Side-chain substitutions in a minibinder against Cmr5

The surface covered by this binder was a mostly helical face of Cmr5, a CRISPR type III-B/RAMP module-associated protein from Thermotogae. It combined aromatic and aliphatic side chains with a run of glutamines and several glutamates. All structures here were predicted, and each effect reflects a computed assessment of the interface, not a measurement.

Target sequence: MCEETKNIDQICAKYSFEITNRMIDDKHTPKEVLNLITKALSVLQQQGLYALGLFCMVENGTKQILDKSIEILGELKLLENSSEEDKLLQISKLSEKIHDLMFAIEVIEKTLIYARYHAKARVKESKNQGEEK

Starting binder, 88 residues: NNSEKEKKAKYGLKRIAAGVAKLVMKEIKKSKSEKEAKKAVEKTIKELRKEAYKEAPPEISKEALDKMFDRMKEFFLEYAPEIFKILH

The binder used two helices. Helix 1 lay against target residues including Tyr50, Ile98 and Met102, while helix 3 covered target Gln46, Gln47, Leu54, Phe55 and Val58. Each substitution was made in the binder, on the best design so far, and judged against that design.

1. Lys22Ile replaced a helix 1 lysine that rested on target Tyr50 and hydrogen-bonded to target Ser92. The variant was expected to be a stronger binder and was carried forward. Isoleucine kept the Tyr50 contact without the hydrogen bond, suggesting that a compact nonpolar group beside this ring was worth more than the polar link.

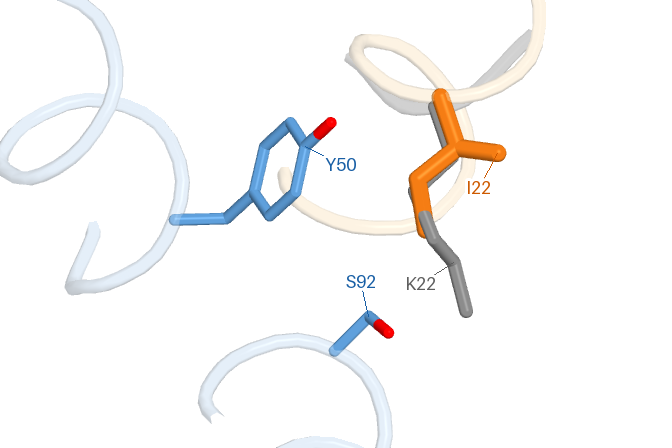
Lys22Ile with target Tyr50 and Ser92, showing the old side chain in gray, the new one in orange and target residues in blue. Dashes in these pictures mark polar contacts in a single prediction; some don't hold up in repeat predictions, and the text doesn't count them.

2. Gly12Leu added a side chain in helix 1 where glycine had only grazed target Ile98. This was expected to reduce affinity, so glycine stayed. Leucine found no steady partner and the binder shifted, with its Lys14 trading a hydrogen bond to the target Gln45 backbone for a salt bridge to target Glu109. The extra bulk may have disturbed how the helix sat.

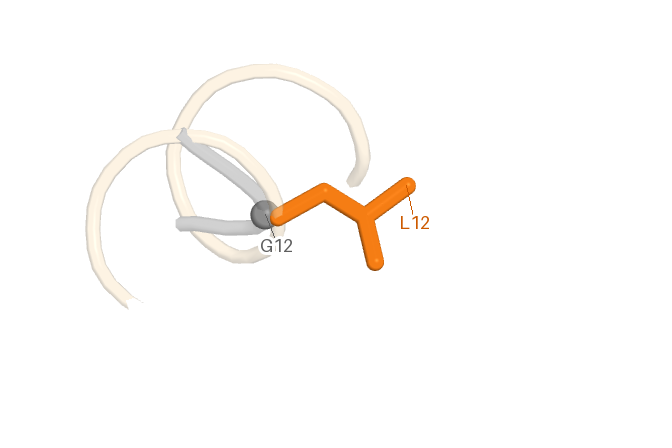
Gly12Leu, with the old binder superimposed on the new pose.

3. Tyr79Pro changed a helix 3 tyrosine that lay against target Phe55 and Val58 and hydrogen-bonded to target Glu59. A weaker binder was expected, and the variant was dropped. The binder adopted a different pose, with proline just brushing target Gln47. Proline lacks both the ring's reach and a backbone NH, so it probably cost packing and strained the helix.

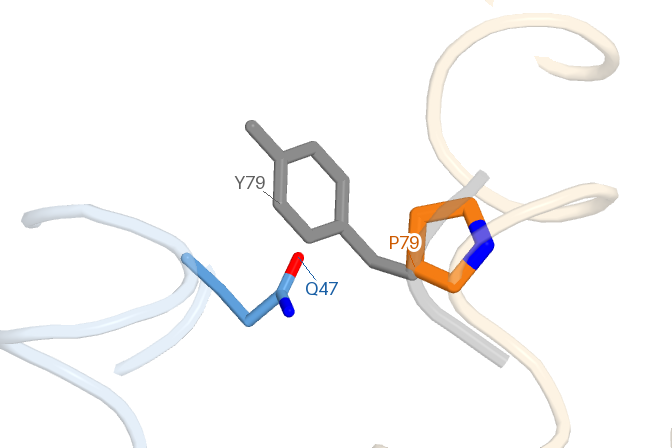
Tyr79Pro near target Gln47, with the old binder overlaid on the new pose.

4. Tyr11Gln exchanged a helix 1 ring that touched target Met102 and Ile105 and hydrogen-bonded to target Glu106. The substitution was expected to hurt and was not kept. Glutamine preserved the hydrogen bond but lost both packing contacts, and the pose moved. In this design, the polar link alone apparently could not hold that part of the helix in place.

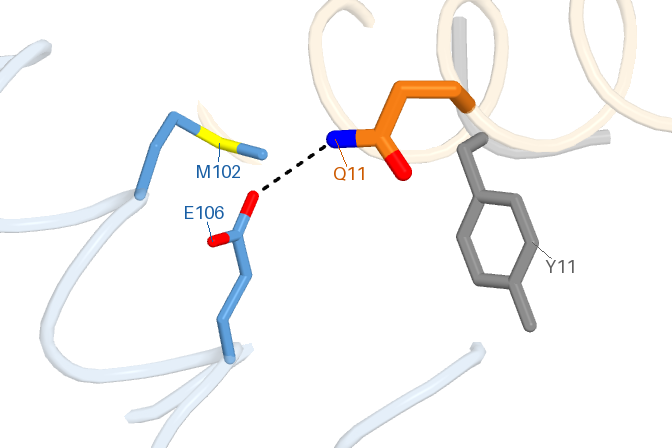
Tyr11Gln with target Met102 and Glu106, the old binder aligned to the new pose.

5. Arg15Asn shortened a helix 1 residue that leaned on target Ile98 and hydrogen-bonded to the backbone of target Glu96. It was expected to reduce affinity sharply, and arginine was retained. The binder could no longer be placed reliably. Asparagine was plausibly too short to reproduce either arginine's reach or the packing of its aliphatic stem.

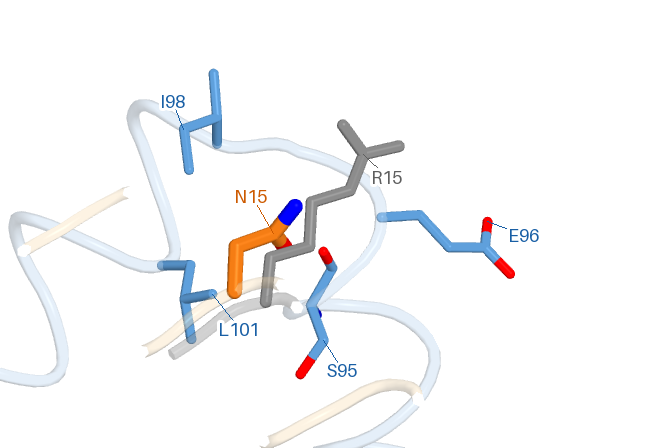
Arg15Asn with target Ser95, Glu96, Ile98 and Leu101.

6. Tyr11Ile put an aliphatic residue in place of the tyrosine contacting target Met102, Ile105 and Glu106. This variant was expected to be a much weaker binder and was set aside. No dependable pose emerged, so the new contacts were unknown. Hydrophobicity alone seemed not to replace tyrosine, and isoleucine's branching near the backbone may have fitted poorly.

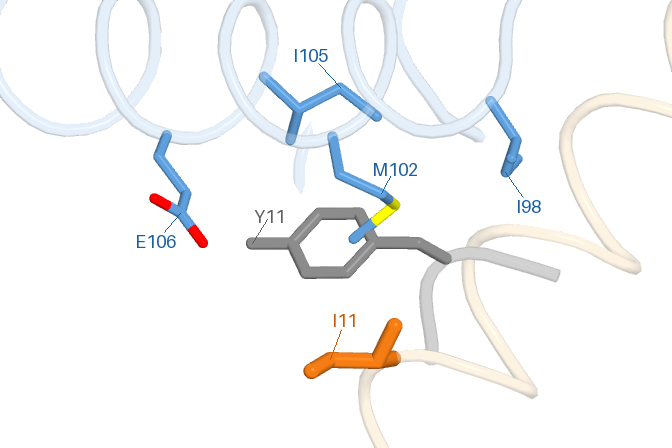
Tyr11Ile with target Ile98, Met102, Ile105 and Glu106.

7. Ile22Phe enlarged the helix 1 residue lying against target Tyr50. It was expected to hurt badly, so isoleucine remained. The model gave no trustworthy arrangement of the complex. Since both lysine and isoleucine had been accommodated here, the likely problem was the width and rigidity of the phenyl ring.

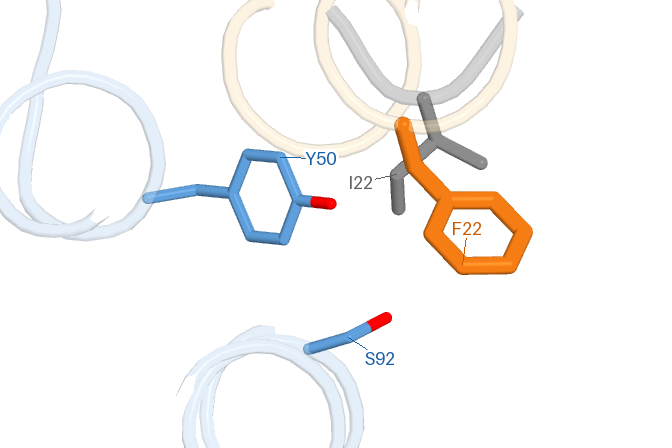
Ile22Phe beside target Tyr50 and Ser92.

8. Phe75Val trimmed a helix 3 side chain nestled among target Gln47, Leu54 and Phe55. A far weaker binder was expected, and phenylalanine stayed. The variant's position on the target was uncertain. Valine is nonpolar too, but it probably could not span this patch, and it is less comfortable in a helix.

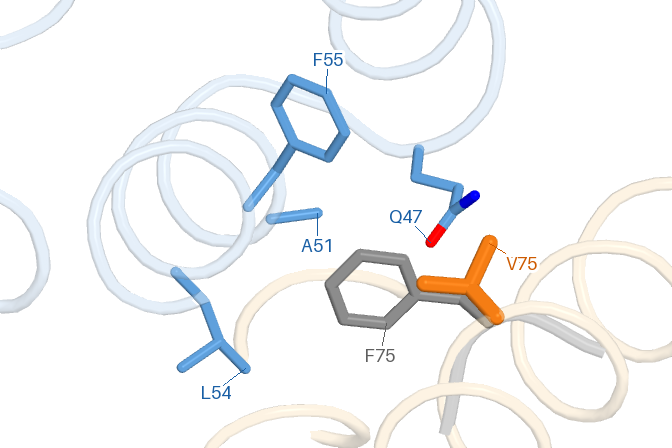
Phe75Val placed on the earlier design's pose, with target Gln47, Ala51, Leu54 and Phe55.

9. Arg71Lys swapped one positive residue for another in helix 3, where arginine rested against target Gln46. The substitution was expected to reduce affinity and was discarded. Lysine's contacts could not be assigned with confidence. Charge was conserved, so arginine's longer reach or flat guanidinium group may have been what suited the glutamine.

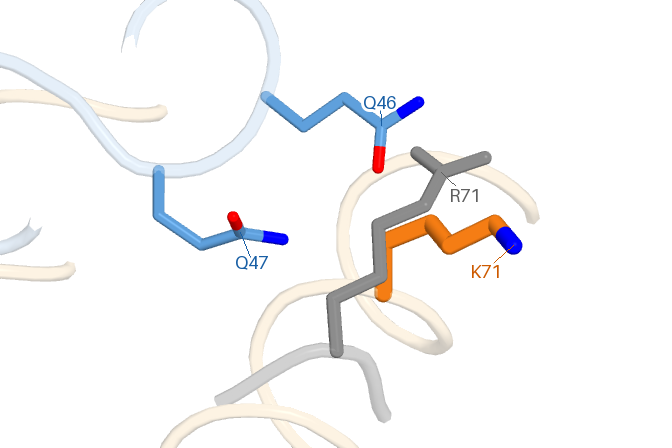
Arg71Lys with target Gln46 and Gln47.

10. Ala21Phe introduced a ring in helix 1 where a methyl group had met target Tyr50. This was expected to hurt greatly, and alanine was kept. No convincing bound pose was found. The helix probably approached the target too closely here to leave room for a large side chain.

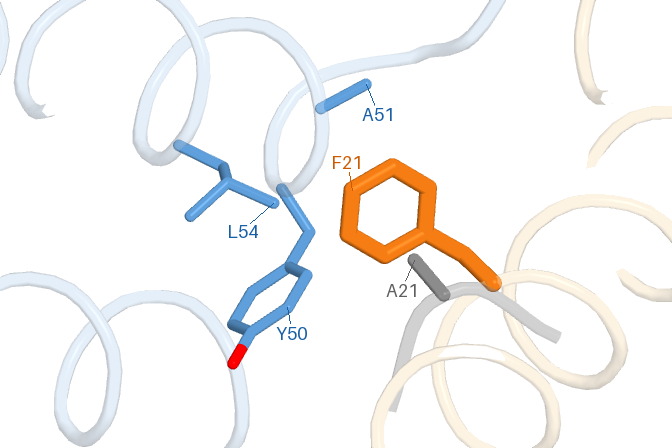
Ala21Phe with target Tyr50, Ala51 and Leu54.

11. Ala18Asn placed an amide in helix 1 where alanine had only skimmed target Tyr50 and Ser95. It was expected to enhance affinity greatly, and the variant became the best design so far. Asparagine hydrogen-bonded to target Ser95 and the backbone of target Leu49 and Tyr50, and packed against target Leu101. It likely anchored the helix by satisfying polar groups that alanine could not. Other contacts changed too, with binder Arg15 losing its hydrogen bond and binder Tyr11 leaving target Ile105.

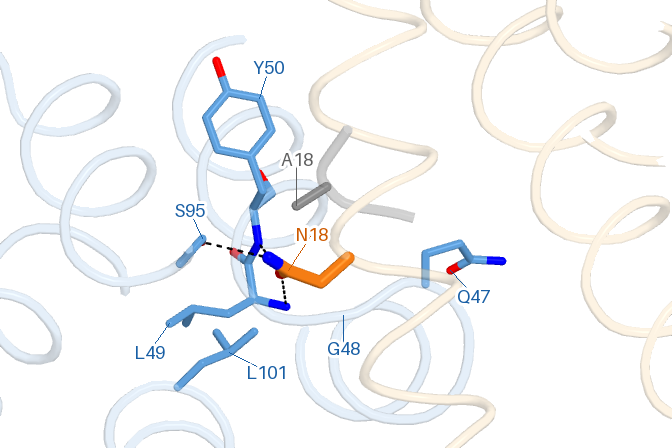
Ala18Asn with target Gln47, Gly48, Leu49, Tyr50, Ser95 and Leu101.

12. Met68Ser put a small polar residue in helix 3, where methionine had made only glancing contact with target Gln46. The substitution was expected to help and was adopted. Serine was just as peripheral, while binder Arg71 lost a backbone hydrogen bond to target Gln47 and binder Phe75 lost contact with target Ala51. The contacts did not explain the gain.

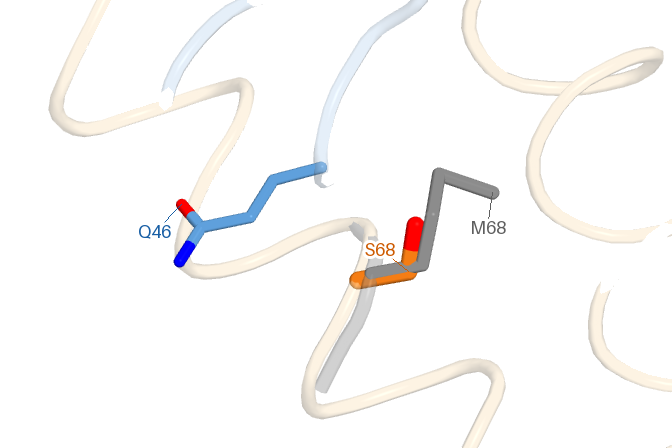
Met68Ser near target Gln46.

13. Met25Ala cut back a helix 1 side chain that lay across target Tyr50 and Leu54. The result was expected to be a stronger binder and became the best design so far. Alanine kept only the Tyr50 contact, and binder Phe75 regained target Ala51, although binder Lys14 and Met72 lost contacts with target Gln45 and Gln47, respectively. Less bulk may have let the helices settle better around Tyr50.

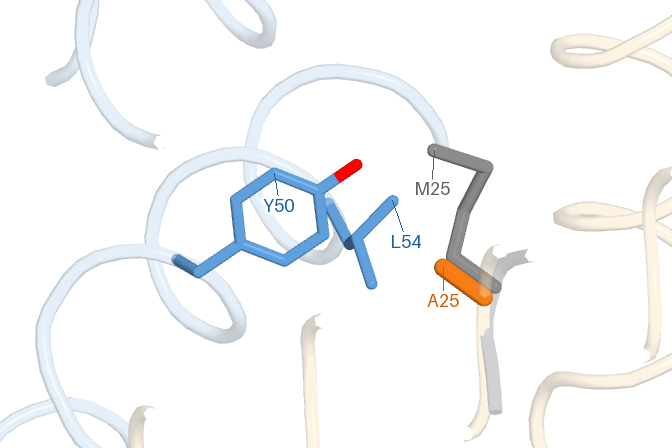
Met25Ala with target Tyr50 and Leu54.

14. Lys14Gly removed a helix 1 side chain that touched target Met102 and formed a salt bridge with target Glu109. Affinity was expected to stay about the same, and lysine was retained. Glycine scarcely reached Met102, but binder Lys10 took over the salt bridge and binder Tyr11 gained a hydrogen bond to target His99, which may have compensated.

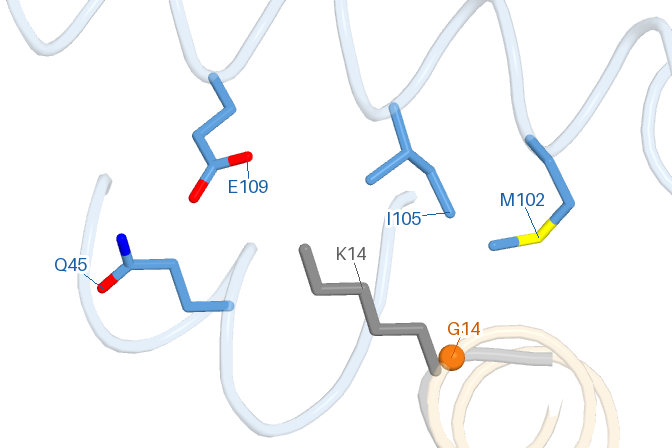
Lys14Gly with target Gln45, Met102, Ile105 and Glu109.

15. Glu82Gly took away a helix 3 side chain resting on target Val58. It was expected neither to help nor to hurt, and was not carried forward. Glycine made only faint contact with the valine. A charged residue against this nonpolar one had probably contributed little.

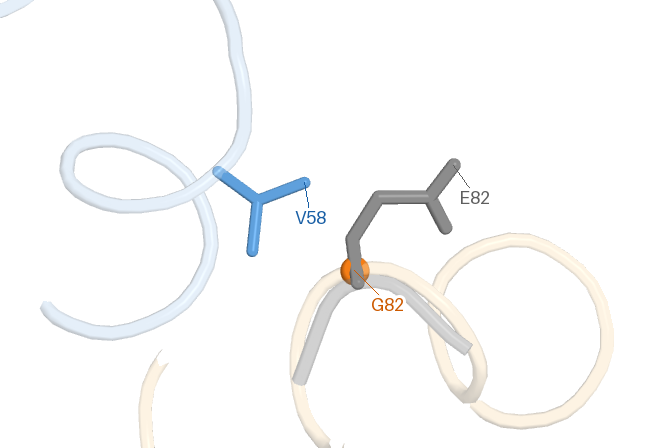
Glu82Gly beside target Val58.

16. Tyr11Glu replaced the helix 1 tyrosine, which by now touched only target Met102. A comparable binder was expected, so tyrosine stayed. Glutamate kept the Met102 contact, while binder Phe75 lost target Gln47. The contrast with glutamine and isoleucine may reflect the changed background, in which tyrosine did less and binder Asn18 offered another anchor.

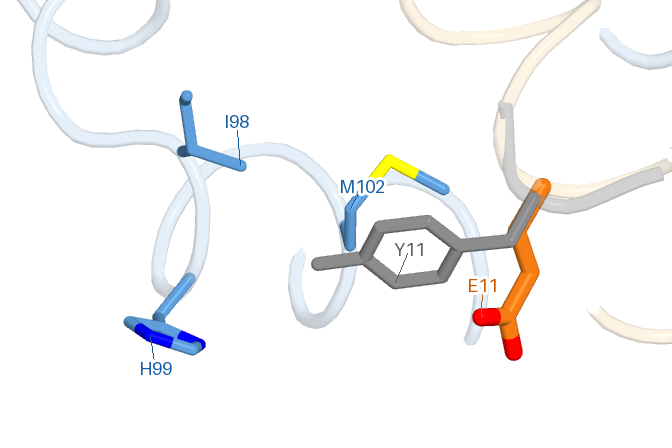
Tyr11Glu with target Ile98, His99 and Met102.

The best design overall was variant 13, combining Lys22Ile, Ala18Asn, Met68Ser and Met25Ala. It was expected to be a much stronger binder than the start, and its interface was predicted with confidence.

Final sequence: NNSEKEKKAKYGLKRIANGVAILVAKEIKKSKSEKEAKKAVEKTIKELRKEAYKEAPPEISKEALDKSFDRMKEFFLEYAPEIFKILH

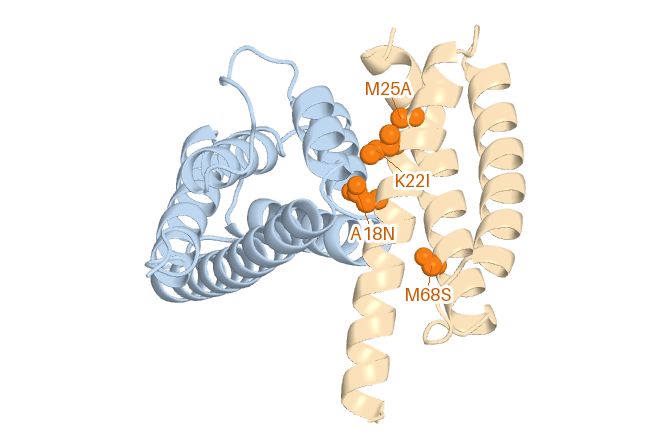
The final complex, with the target in pale blue, the binder in pale orange and side chains that differ from the start as orange spheres.

On binder helix 1, the predictions favored asparagine at 18, able to hydrogen-bond to the target backbone and Ser95. Around target Tyr50 they preferred compact nonpolar residues, namely binder Ala21, Ile22 and Ala25. On helix 3 they favored aromatic rings at 75 and 79 over the patch around target Phe55. Binder Phe76, Ile83 and Ile86 extended that packing but were never varied. Arginine was preferred at binder positions 15 and 71, and serine over methionine at 68.

The predictions argued against bulk at binder position 12, large rings at 21 or 22, a shortened side chain at 15 or 75, and proline at 79. In the final design, positions 14 and 82 each tolerated glycine and position 11 tolerated glutamate, although glutamine and especially isoleucine at 11 had been disfavored in an earlier background.